Researcher: What is the target, and where does the nanobody sit on it?

Modeller: It is glutaredoxin-1 from Neocopepoda, a small redox protein. The site spans helices, strands and loops, mixing hydrophobic and charged side chains. Every structure here is predicted, and the binding verdicts are computed from those structures rather than measured.

Researcher: The target sequence is: MTNKDKSYVEGQIKSKKVFVISKTYCPFATKAKDVLKKYDISPENIEILEIDGSEFCEEIQDYMKSLTGARTVPRVFIGGECIGGGSETESLHKSKKLEPMLKNVGAI

The starting nanobody is: EVQLVESGGGLVQTGDSLRLSCAASGSSISKYAMAWFRQAPGKQRELVARVLSYGVPNYADFAKVRFTISRDTAKQTVYLQMSSLRPEDTAVYYCAVLKKVDHYWGQGTQVTVSS

This is the structural model for those sequences.
């Protein structure tokens, strides 16, 4: 079984055009995922990691606190830059800024 | 190879405003997100604000109303305008270049807010 620990998360941030740290129950995480679904992102360009139930959940959230300043989910990365959580993702969509960001990194 | 120097900290009173500056030298910062973090005694360093590489600001909840991050790319400088300061804002404020998973940090500038 592949360990999806801190090192896996680091690798995804470095390499994936879109990377989301999520919990399946979280409404804000669901909102971020629903917004991203509107953009037809090719499966190879997006990784969504659900950490609820993972033995690495606390390790990943601690790492998110140190890296991004917040341990809350979702944590959304576009081209390796954390854009924030669900509210920020939705705000970028509604202001029509999200599509140019996705195109700039080649996610769409 | 980038060097960050924060300035503008000091002792102020509750309700005051203060502008922090972060001058970058060595390498261009135009392609990176820039951020301000803060660390109060006995607490973890926490995000205050970041400005993404494409110019969009992003704020911690406590900062959304009272603080504004901006950058002047020509001057290689990032600012944090803080208003309505409270004693809870007392901390060392750090400027950072956010390079995906590898961040570069300044030395910090102390902000102390008295009652």

Numbering runs sequentially along each chain, with no antibody scheme. Each round mutates the best nanobody so far, the reference. What do L52V and N58S, both in CDR2, do in round one?

Modeller: They are predicted to weaken binding greatly. L52 rests against target I83; valine touches both I83 and E81, and the nanobody shifts. N58 grazes target I83, G84 and E88, while serine grazes only E88. Shortening either side chain could be responsible.

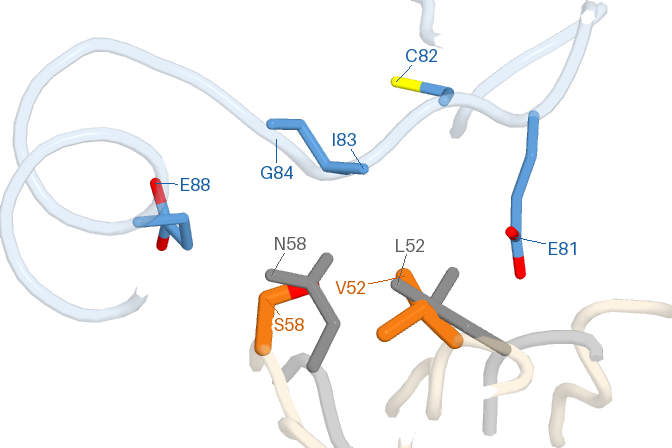
L52V and N58S near target E81, I83 and E88, with old side chains gray, new ones orange and target residues blue. Dashes in these pictures mark polar contacts in a single prediction; the discussion ignores those that don't recur across predictions.

Researcher: Round two tries R50P and Y54E in CDR2. What happens?

Modeller: Predicted affinity falls sharply, and the model cannot place the nanobody reliably. R50 hydrogen-bonds to the backbone of target T68 and C82, despite the like charge of target R75 nearby, and Y54 lies against target M101. Proline cannot donate those bonds, and glutamate puts charge beside a hydrophobic residue, so either may hurt.

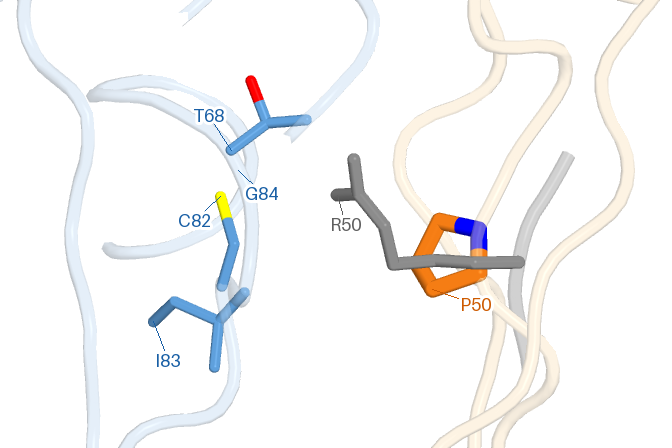
R50P laid onto the earlier pose, near target T68, C82 and I83.

Researcher: And S53R with N58Y, also in CDR2?

Modeller: This pair is predicted to weaken binding severely. S53 hydrogen-bonds to target E81 through both backbone and side chain, whereas arginine only brushes it, despite the opposite charge. Tyrosine at 58 skims target A70 and E88. The nanobody's R50 also trades its bonds to target T68 and C82 for one to the I83 backbone, suggesting that the added bulk disturbs the fit.

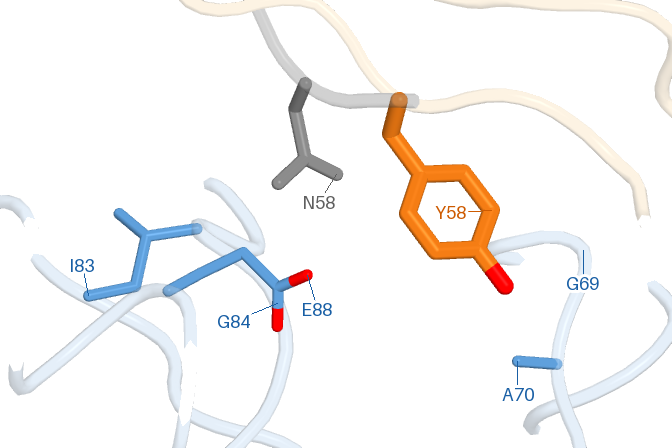
N58Y near target A70, I83 and E88.

Researcher: Round four moves to CDR3. How does K100V fare?

Modeller: Predicted affinity drops steeply, leaving no trustworthy pose. K100 lies along target G80 and hydrogen-bonds to the backbone of target K14. Short, branched valine has neither the reach nor the amino group, which probably contributes.

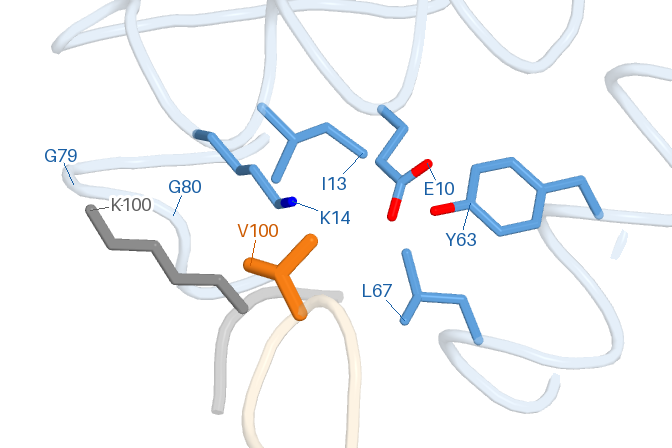
K100V near target I13, K14 and G80.

Researcher: What about Y54S and V56I in CDR2?

Modeller: Together they are predicted to strengthen binding. Serine keeps only a light touch on target M101, where tyrosine sat, but isoleucine extends the valine's contact with target L92 to K97 and M101. The nanobody's R50 loses its bond to target C82, though it stays against that residue. The larger aliphatic group plausibly covers this largely hydrophobic patch better, but the credit cannot be divided. Both mutations enter the reference.

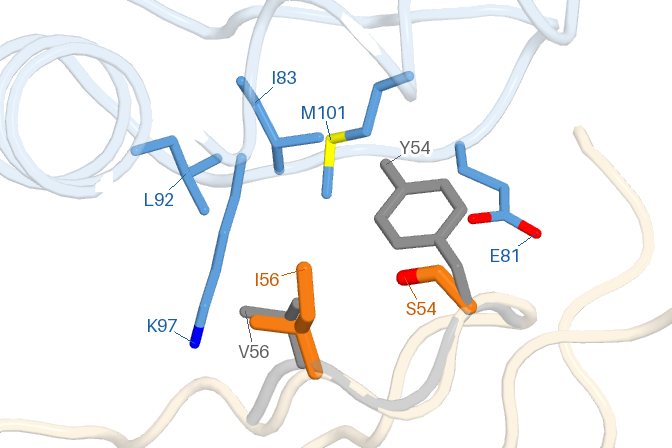
V56I and Y54S near target L92, K97 and M101.

Researcher: Round six applies L52V alone. What is the result?

Modeller: A large fall in predicted affinity, with the binding mode left uncertain. Leucine's contact with target I83 seems to depend on its length and shape, since valine is hydrophobic too. This mutation may have been enough to explain round one.

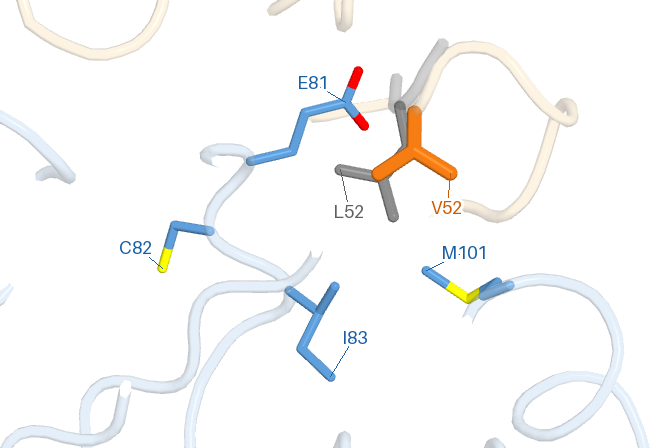
L52V near target E81, C82 and I83.

Researcher: And Y32D in CDR1 with L52F in CDR2?

Modeller: They are predicted to weaken binding substantially, and no dependable complex emerges. Y32 only grazes target E81, but aspartate would bring a like charge near it. Phenylalanine may also be too bulky for the leucine's place against target I83. The two effects cannot be separated.

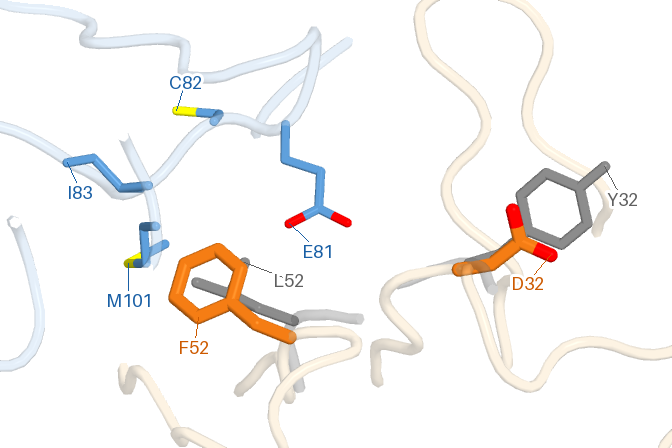
L52F and Y32D near target E81, I83 and M101.

Researcher: Round eight pairs A33Y in CDR1 with R50L. How does that go?

Modeller: Predicted affinity falls a long way, and the placement becomes unreliable. A33 sits lightly against target E81, where a tyrosine ring may not fit. Leucine could offer some of the arginine's contact with target C82, but not its hydrogen bond to the T68 backbone.

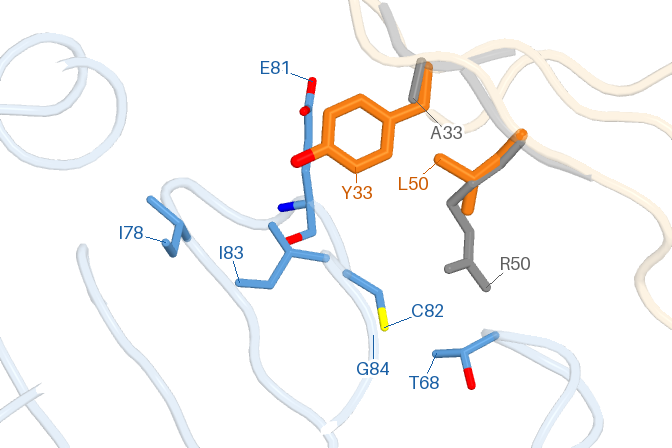
A33Y and R50L laid onto the earlier pose, near target T68, E81 and C82.

Researcher: What do R50V and K100Y do?

Modeller: They are predicted to weaken binding greatly, with no settled pose. The mutations remove both the arginine that bonds to target T68 and the lysine that bonds to target K14. Long, flexible donors probably reach those backbone oxygens in a way that valine or a rigid ring cannot.

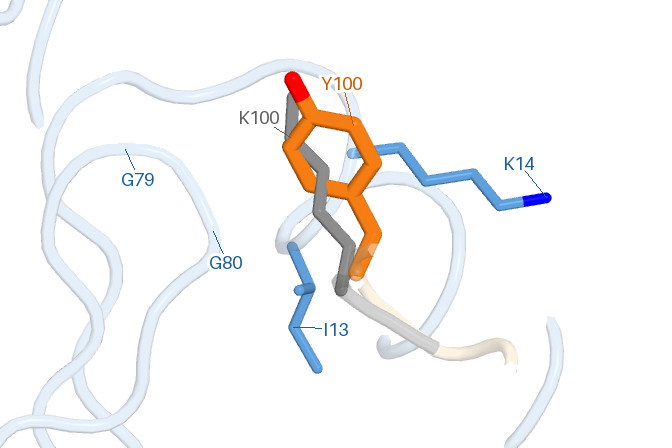
K100Y near target I13, K14 and G80.

Researcher: Round ten is Y32R, in CDR1. What comes of it?

Modeller: Predicted affinity is essentially unchanged, so the reference stays. Tyrosine brushes target E81, while arginine makes no lasting contact. Elsewhere, framework F37 meets target G69, Q44 meets target K65, and L47 gains a backbone hydrogen bond to target G69, without net benefit. Position 32 looks peripheral.

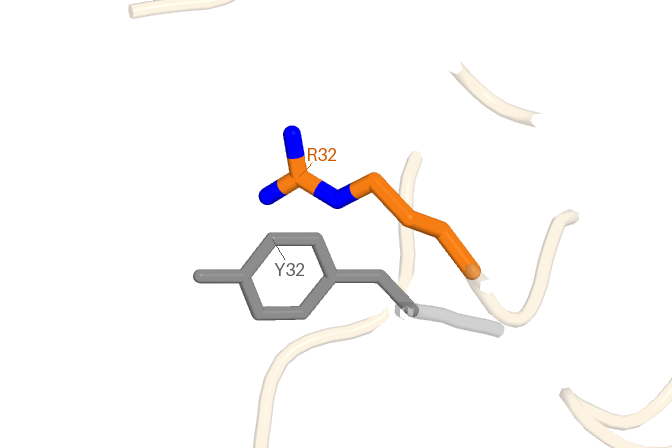
Y32R, with no target residue close enough to be drawn.

Researcher: And H103S, in CDR3?

Modeller: It is predicted to weaken binding sharply. H103 rests on target L67 and hydrogen-bonds to its backbone, whereas serine holds no consistent contact. Its hydroxyl can form hydrogen bonds, but is presumably too far away here, and there is no ring to cover the leucine.

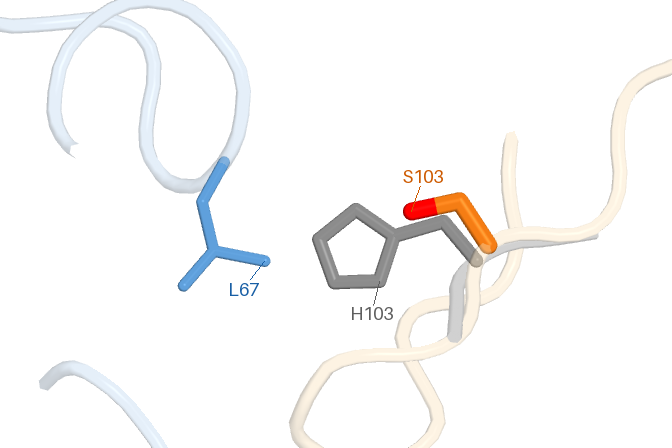
H103S beside target L67.

Researcher: Round twelve combines V101L and H103Y in CDR3. What follows?

Modeller: Predicted affinity falls heavily. Yet leucine keeps the valine's contacts with target E10, I13, K14 and L67, and tyrosine keeps the histidine's bond and contact with target L67. The loss appears next door: the nanobody's K100 lets go of target K14 and G80, although L52 gains contact with target E81. The larger residues may displace the lysine, but neither is tested alone.

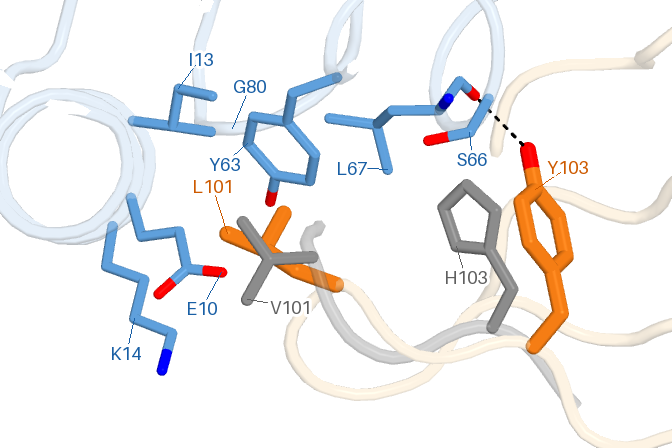
V101L and H103Y near target E10, I13, K14 and L67.

Researcher: What about L52R?

Modeller: It is predicted to weaken binding drastically, and the model finds no convincing arrangement. Arginine brings a long, charged side chain to where leucine meets hydrophobic target I83. Alongside the valine and phenylalanine variants, this suggests that both size and nonpolar character matter.

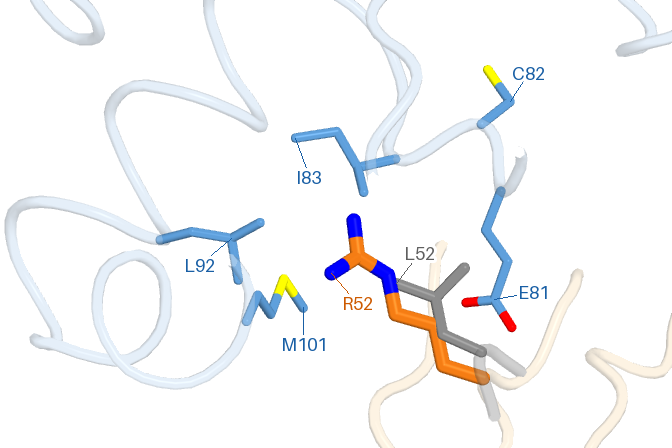
L52R laid onto the earlier pose, near target E81, I83 and L92.

Researcher: Round fourteen tries V101I. How does it compare?

Modeller: Predicted affinity holds about level, and the reference keeps valine. Both residues nestle against target E10, I13, K14 and L67. Isoleucine shares valine's branching next to the backbone, and its extra carbon seems to be accommodated without adding anything useful.

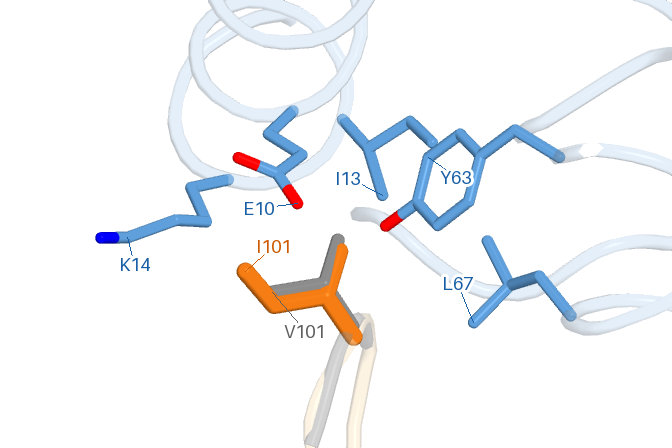
V101I near target E10, I13, K14 and L67.

Researcher: And K100S?

Modeller: Predicted affinity falls, though less than with valine. Serine only skims target I13, K14, L67 and G80, losing the lysine's bond to the K14 backbone. In CDR2, I56 loses target M101 while L52 gains target E81. The missing reach fits both results, but the contacts do not explain why serine costs less.

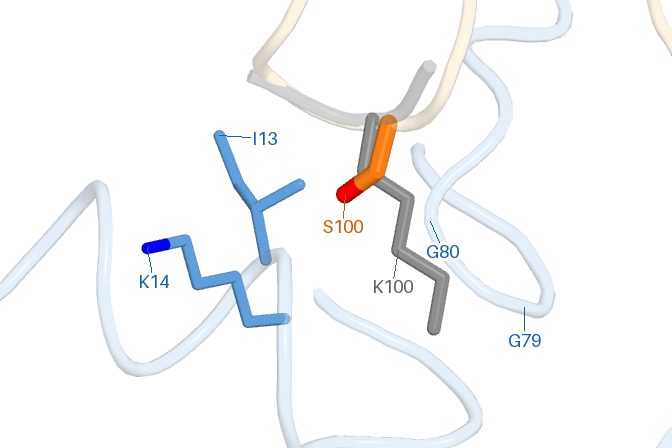
K100S near target I13, K14 and G80.

Researcher: Round sixteen brings A33D and R50Y. What is the effect?

Modeller: They are predicted to weaken binding severely, and the pose is again in doubt. Aspartate replaces an alanine that grazes target E81, inviting repulsion. Tyrosine probably cannot reproduce the arginine's bond to target T68 and its fit against C82.

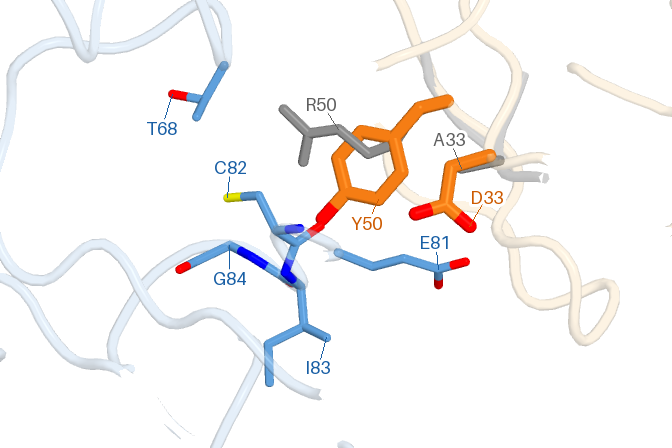
R50Y and A33D laid onto the earlier pose, near target T68, E81 and C82.

Researcher: What does N58Q do?

Modeller: It is predicted to strengthen binding. Asparagine only brushes target I83 and E88, whereas glutamine hydrogen-bonds to the I83 backbone. The nanobody's R50 also regains its bond to target C82, and L52 adds contact with target E81. An extra methylene apparently brings the same amide within reach. Q58 joins the reference.

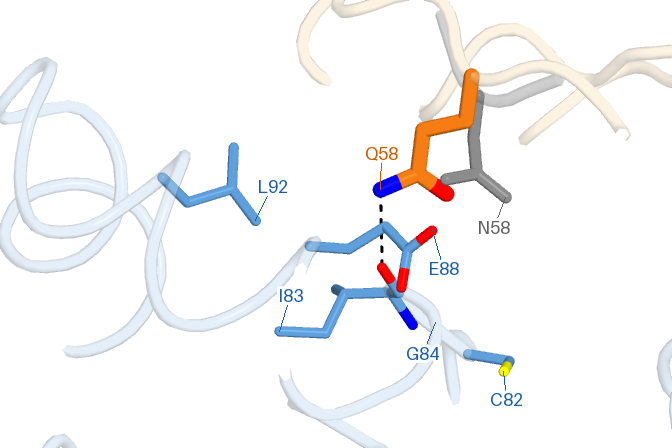
N58Q near target C82, I83 and E88.

Researcher: Which design is best overall?

Modeller: The one carrying Y54S, V56I and N58Q. Its interface is modelled with confidence, and its predicted affinity is far above that of the start.

Its sequence is: EVQLVESGGGLVQTGDSLRLSCAASGSSISKYAMAWFRQAPGKQRELVARVLSSGIPQYADFAKVRFTISRDTAKQTVYLQMSSLRPEDTAVYYCAVLKKVDHYWGQGTQVTVSS

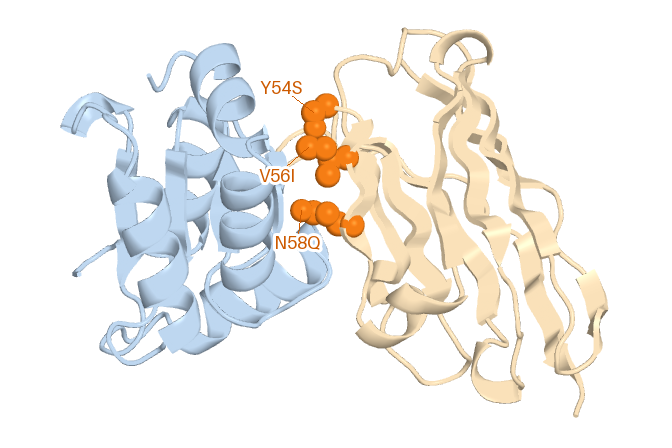
The final complex, with the target pale blue, the nanobody pale orange and side chains that differ from the start as orange spheres.

Researcher: So what does this target want from a binder?

Modeller: The predictions favor polar side chains that reach its exposed backbone: R50 to target T68 and C82, Q58 to target I83, K100 to target K14 and H103 to target L67. Every replacement of R50 lowers predicted affinity, although each comes with a second mutation. Small residues, A33 and hydrogen-bonding S53, appear to suit target E81.

They also favor closely fitted aliphatic groups: leucine at 52 against target I83, isoleucine at 56 against target L92 and K97, alongside serine at 54, and valine or isoleucine at 101 against target I13 and its neighbors. They argue against shortening the side chains at 100 and 103, or changing size or charge at 52. Less certainly, since those mutations come in pairs, they disfavor acidic or bulky residues near target E81 and enlarging 101 and 103 together.